Side-chain recognition between an antibody Fv and an NlpC/P60 domain

The target is an NlpC/P60 domain-containing protein from Bacteroidota, and the binder is an antibody Fv.

Target sequence: MDCSGFTQQVARLVGIVLPRDASQQIEKGTEIGFLAEAKVSDLAFFDNEEGRITHTGVLLGNDKIIHSSGKVRIDRIDQQGIFNQELQKYTHRLRVLKNIVG

Starting design: VH: EVQLVQSGAEVKKPGESLKISCKGSGYTFTDYYIAWVRQMPGKGLEWMGMIFPLTSRGRYSPSFQGQVTISADKSITTAYLQWSSLKASDTAMYYCARENRDARHALAYWGQGTLVTVSS VL: DIVMTQTPLSSPVTLGQPASISCRSSQSLSAGFGVNALSWLQQRPGQPPRLLIYKASTRDSGVPDRFSGSGAGTDFTLKISRVEAEDVGVYYCMQDFMSPITFGGGTKVEIK

All structures and outcomes described here come from computation, and none has been verified by measurement. Numbering runs sequentially along each chain and follows no antibody scheme.

In the starting design, VH Tyr33, Phe52, Thr55 and Arg57 gather around target Glu31. Nearby, target Phe34 lies against VH Met50 and His105 and VL Ser99 and Ile101. The acidic VH Glu99 and Asp102 form salt bridges with target Arg95 and Arg93, respectively, while VL Phe33 rests on target Arg76 and Phe83. Each step mutates the parent sequence, meaning the best design so far, and is judged against it.

1. Binding-wise, the VH R101N/VL F97S variant is predicted to be impaired. VH Arg101 hydrogen-bonds to the backbone of target Asn48 and Glu49 and lies against Glu49 and Arg93, whereas the shorter asparagine finds no lasting partner. Serine at VL 97 only grazes target Ala36, which the phenylalanine covered. Either loss could matter, and the starting design remains the parent sequence.

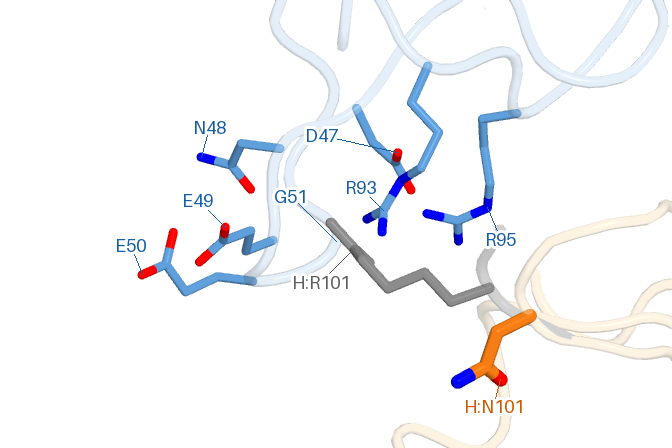
VH R101N beside target Asn48, Glu49 and Arg93, with the old side chain in gray, the new one in orange and target residues in blue. Only one of the repeated predictions is pictured each time, with dashes for its possible hydrogen bonds; some don't hold up in repeat predictions, and the text doesn't count them.

2. Relative to the parent sequence, VH T55D is expected to bind better. The threonine, in CDR-H2, hydrogen-bonds to target Glu31. Aspartate sits against that residue, bonds to its backbone and adds a salt bridge to target Lys98, while VH Arg59 gains a salt bridge to Glu31. These positive partners probably explain why an acid is welcome so near another acid. The mutation is carried forward.

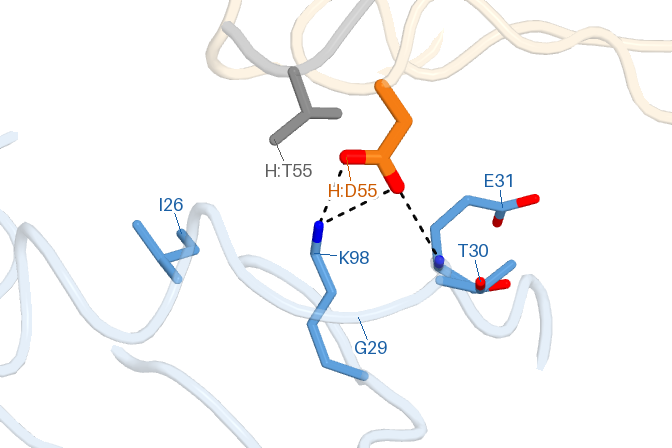
VH T55D with target Thr30, Glu31 and Lys98.

3. With VL V35L/S99I in place, modelled binding is far weaker than for the parent sequence. Leucine at VL 35 reaches target Gln80, where valine only brushed Asp78 and Tyr90, but VL Lys55 loses its hydrogen bond to Gln80. Isoleucine at VL 99 stays against target Phe34 yet lacks the serine's backbone hydrogen bond to target Glu37. The added bulk may displace these polar contacts, although the blame cannot be divided. Both mutations are dropped.

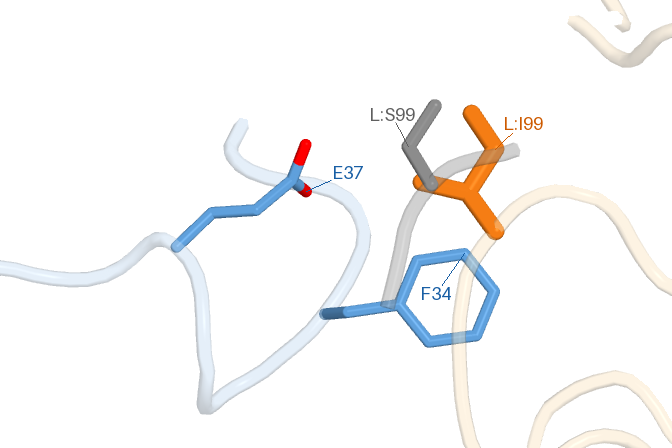
VL S99I with target Phe34 and Glu37.

4. According to the prediction, VH R101G makes the binder much worse at holding the target. In the parent sequence, this CDR-H3 arginine pairs with target Asp47 and still meets Asn48, Glu49 and Arg93. The glycine variant cannot be placed reliably on the target, so its contacts are unknown. Like asparagine in step 1, glycine lacks the arginine's reach and charge, and it may also loosen the loop. Arginine stays.

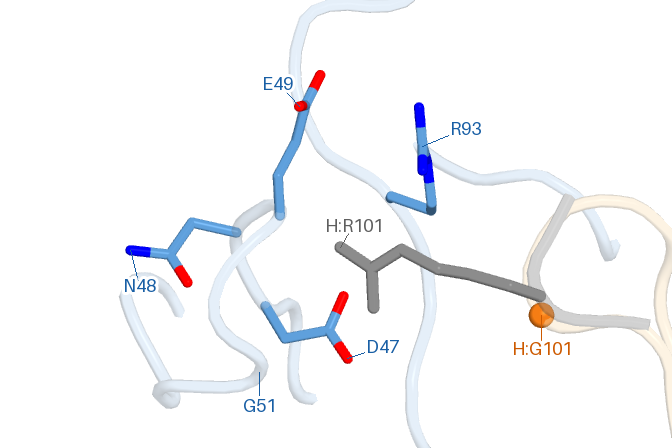
VH R101G laid onto the parent's pose, near target Asp47, Asn48, Glu49 and Arg93.

5. By the model's reckoning, the VH R57L variant is about as good a binder as the parent sequence. Arginine only skims target Thr30, and leucine only skims Glu31. So marginal a position seems to care little whether its side chain is charged or nonpolar. The parent sequence is retained.

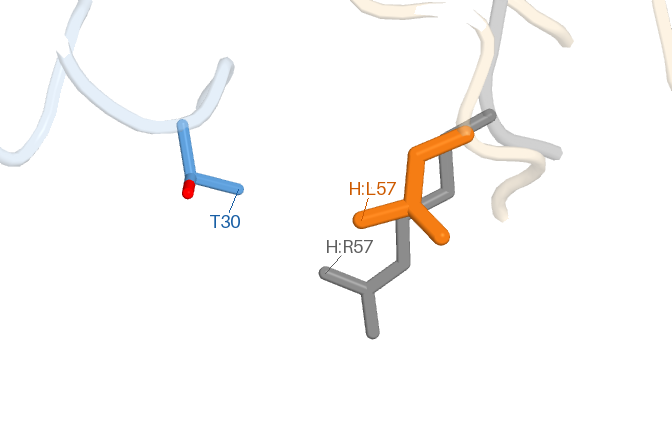
VH R57L next to target Thr30.

6. Under VH D55N/VL F33Q, the interface is predicted to become weaker. Asparagine resembles aspartate in shape but has no charge, and the salt bridge to target Lys98 disappears along with the backbone hydrogen bond to Glu31. Glutamine at VL 33 keeps contact with target Phe83 but gives up Arg76. The result agrees with step 2, though the missing aromatic ring may also contribute. Neither mutation is kept.

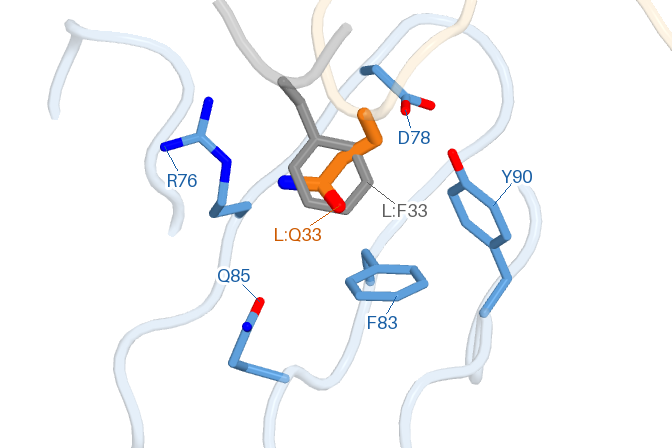
VL F33Q with target Arg76, Phe83 and Tyr90.

7. In computed binding, the VL I101D variant is severely impaired. This CDR-L3 isoleucine is part of the cluster around target Phe34, and with aspartate no dependable bound arrangement emerges. A likely reason is the cost of stripping water from a carboxylate to set it against a nonpolar ring. Isoleucine stays.

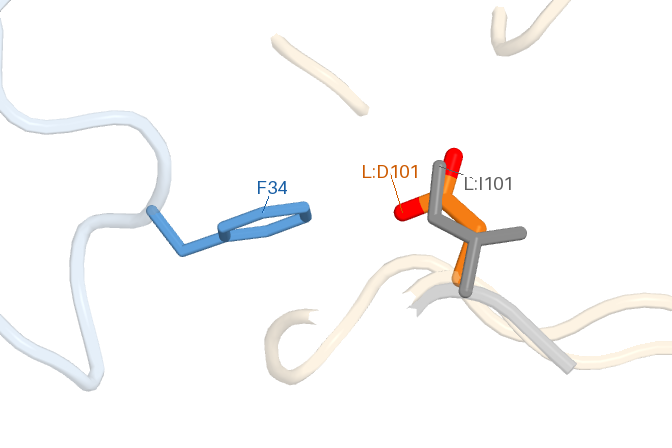
VL I101D laid onto the parent's pose, beside target Phe34.

8. Compared with the parent sequence, VH L54W/H105T is expected to bind far worse. VH Leu54 rests on target Ile26, while VH His105 hydrogen-bonds to the backbone of target Gly33 and lies against Phe34. The variant's position on the target is too uncertain to assign contacts. Tryptophan may be too large for the first site, or threonine too short for the second. The pair is discarded.

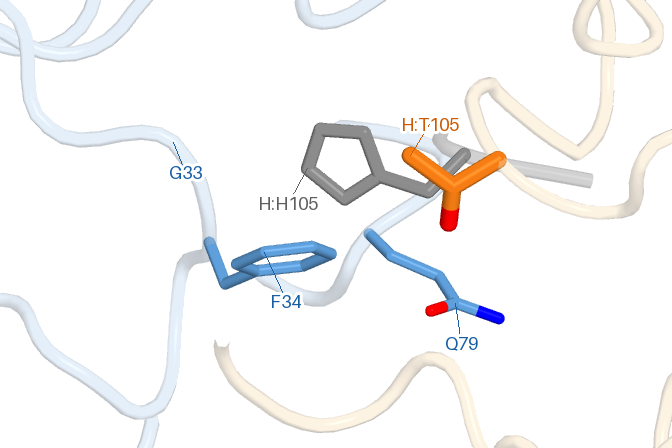
VH H105T with target Gly33, Phe34 and Gln79.

9. With VH F52Y/VL M98R in place, predicted binding is stronger than for the parent sequence. Tyrosine preserves the ring's contact with target Val96 and also meets Glu31. Arginine lies against target Ala36 as methionine did, and elsewhere VL Val35 settles onto target Tyr90. Both substitutions add polarity without giving up packing, but the contacts do not show which one helps. Both are carried forward.

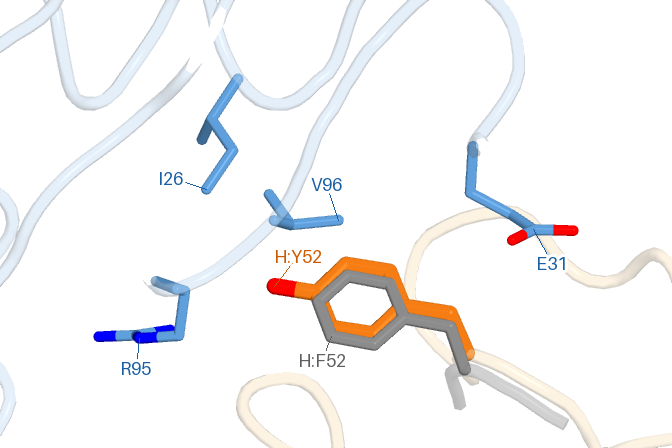
VH F52Y with target Glu31, Arg95 and Val96.

10. The prediction is that VH D31W/M50L leaves the binder worse at holding the target. Tryptophan covers target Gly51 and Arg95 but cannot replace the aspartate's salt bridge to Arg95. Leucine retains target Phe34 and loses Gly33, both of which the unbranched methionine reaches. Lost charge pairing, a poorer fit or both may outweigh the larger ring's surface. The parent sequence stands.

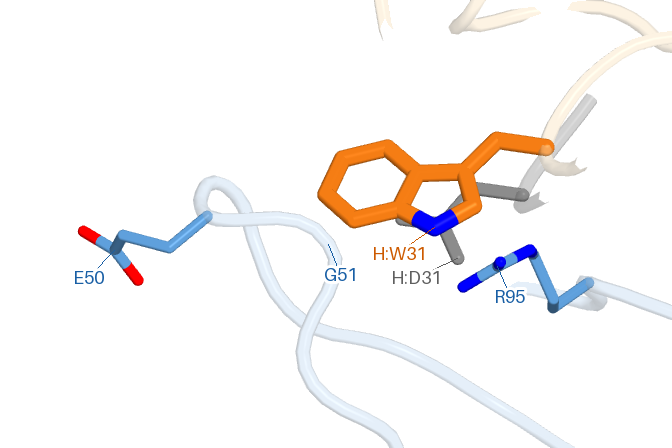
VH D31W with target Glu50, Gly51 and Arg95.

11. As modelled, the VH D31E/H105Y variant is a much weaker binder than the parent sequence. Glutamate conserves the charge, yet the salt bridge to target Arg95 gives way to a backbone hydrogen bond. Tyrosine lies against target Gly33 and Phe34 without the histidine's hydrogen bond to the Gly33 backbone. Each new side chain is longer than the old, which suggests that exact geometry matters at one or both sites. Neither is adopted.

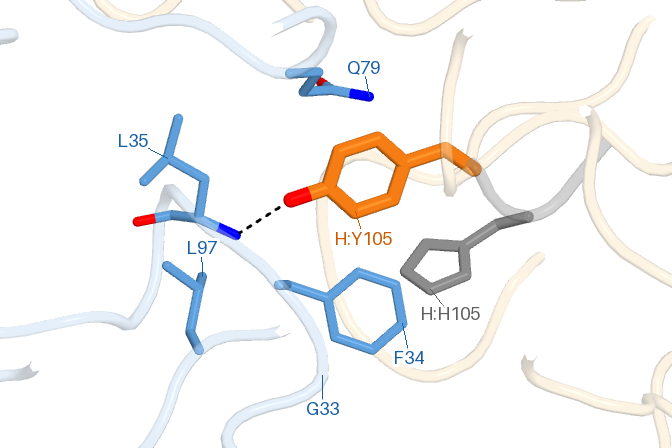
VH H105Y with target Gly33, Phe34 and Leu35.

12. Under VH Y52D, the interface is expected to weaken. Aspartate gives up the ring's contact with target Val96 and puts negative charge beside Glu31. It does form a salt bridge with target Arg95, but VH Asp31 loses its own bridge to that residue. The new ion pair thus appears merely to replace an old one, at the price of packing and repulsion. Tyrosine stays.

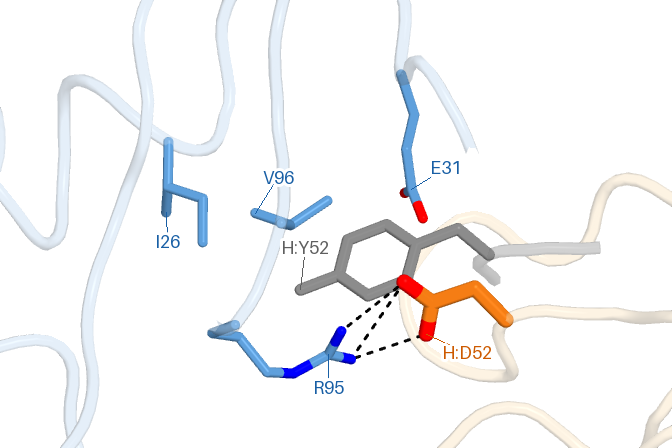
VH Y52D with target Glu31, Arg95 and Val96.

13. Binding-wise, the VH Y33E variant is predicted to be greatly impaired. This CDR-H1 tyrosine hydrogen-bonds to target Glu31 and fits against both Glu31 and Val96. Glutamate offers only a like charge next to Glu31, and VH Asp31, Met50 and Asp55 all lose packing. Repulsion and the missing ring probably unsettle the whole patch. The mutation is dropped.

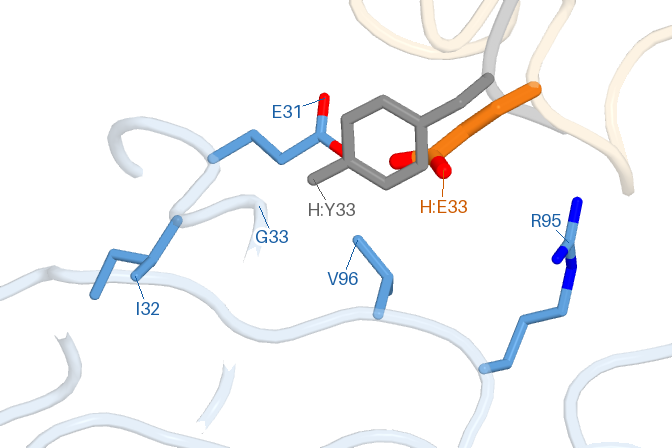
VH Y33E with target Glu31, Gly33 and Val96.

14. Relative to the parent sequence, VL A37F is computed to bind better. Alanine at this CDR-L1 position makes no persistent contact, whereas phenylalanine spans target Asp78, Gln79 and Gln80. The ring seems to fill unused space, since even polar residues offer carbon atoms and flat amide groups to pack against. Elsewhere, VH Arg104 gains a salt bridge to target Asp47 and loses its hydrogen bond to the Gly33 backbone. The mutation is carried forward.

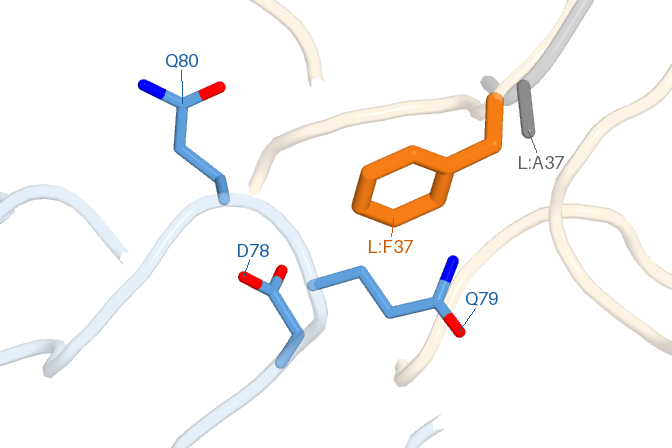
VL A37F with target Asp78, Gln79 and Gln80.

15. With VH Y33D/R57K in place, modelled binding is weaker than for the parent sequence. Aspartate forfeits the tyrosine's packing and its hydrogen bonds to target Glu31 and the Ile32 backbone, and it brings a like charge close to Glu31. Lysine touches target Thr30 just as arginine does. Steps 5 and 13 make VH 33 the likelier cause, although this pair does not isolate it. Neither mutation is kept.

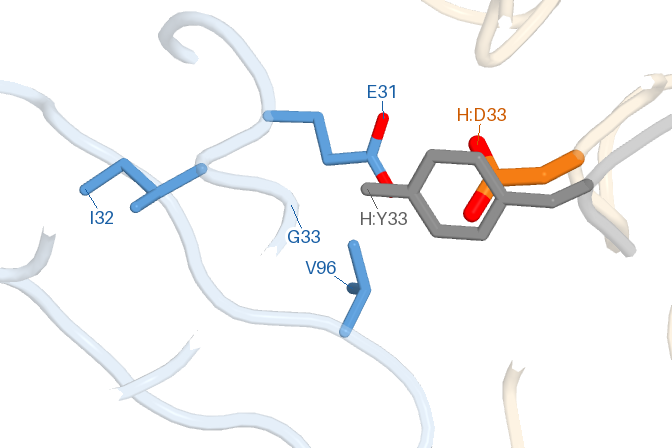
VH Y33D with target Glu31, Ile32, Gly33 and Val96.

The best design of the series comes from step 14 and carries VH F52Y/T55D and VL A37F/M98R. It is predicted to bind far better than the starting design, and its interface is modelled with confidence.

Final design: VH: EVQLVQSGAEVKKPGESLKISCKGSGYTFTDYYIAWVRQMPGKGLEWMGMIYPLDSRGRYSPSFQGQVTISADKSITTAYLQWSSLKASDTAMYYCARENRDARHALAYWGQGTLVTVSS VL: DIVMTQTPLSSPVTLGQPASISCRSSQSLSAGFGVNFLSWLQQRPGQPPRLLIYKASTRDSGVPDRFSGSGAGTDFTLKISRVEAEDVGVYYCMQDFRSPITFGGGTKVEIK

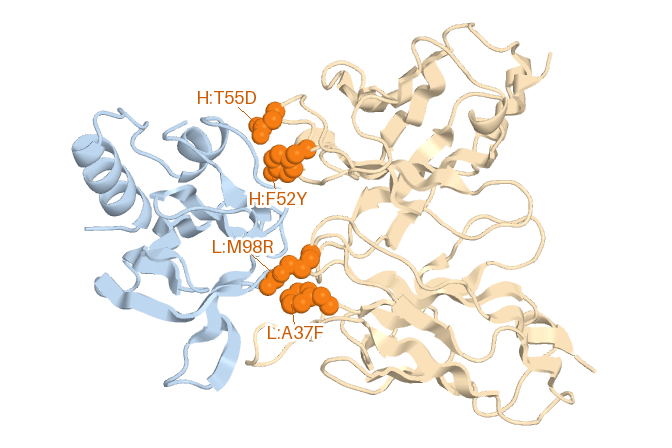
The whole final complex, with the target in pale blue, the binder in pale orange and the side chains that differ from the start as orange spheres.

Against this target, the predictions favor aromatic rings at VH 33 and 52, both tyrosine in the best design, over target Glu31 and Val96. They favor aspartate at VH 55 to pair with target Lys98, and a long, basic arginine at VH 101 near target Asp47 and Arg93. Nonpolar side chains suit VL 101, where isoleucine meets target Phe34, and VL 37, where phenylalanine covers target Asp78 to Gln80. Evidence from paired mutations, which is less direct, supports keeping VH Asp31 for target Arg95, VH Met50 and His105 and VL Ser99 around target Phe34, and VL Phe33 against target Arg76 and Phe83. VH 57 appears tolerant.

The changes to avoid are acids at VH 33, VH 52 or VL 101, a short side chain at VH 101, and, more tentatively, added bulk that costs an existing hydrogen bond or salt bridge. In these predictions, a new charge helps when it finds a partner of its own and leaves the surrounding packing intact.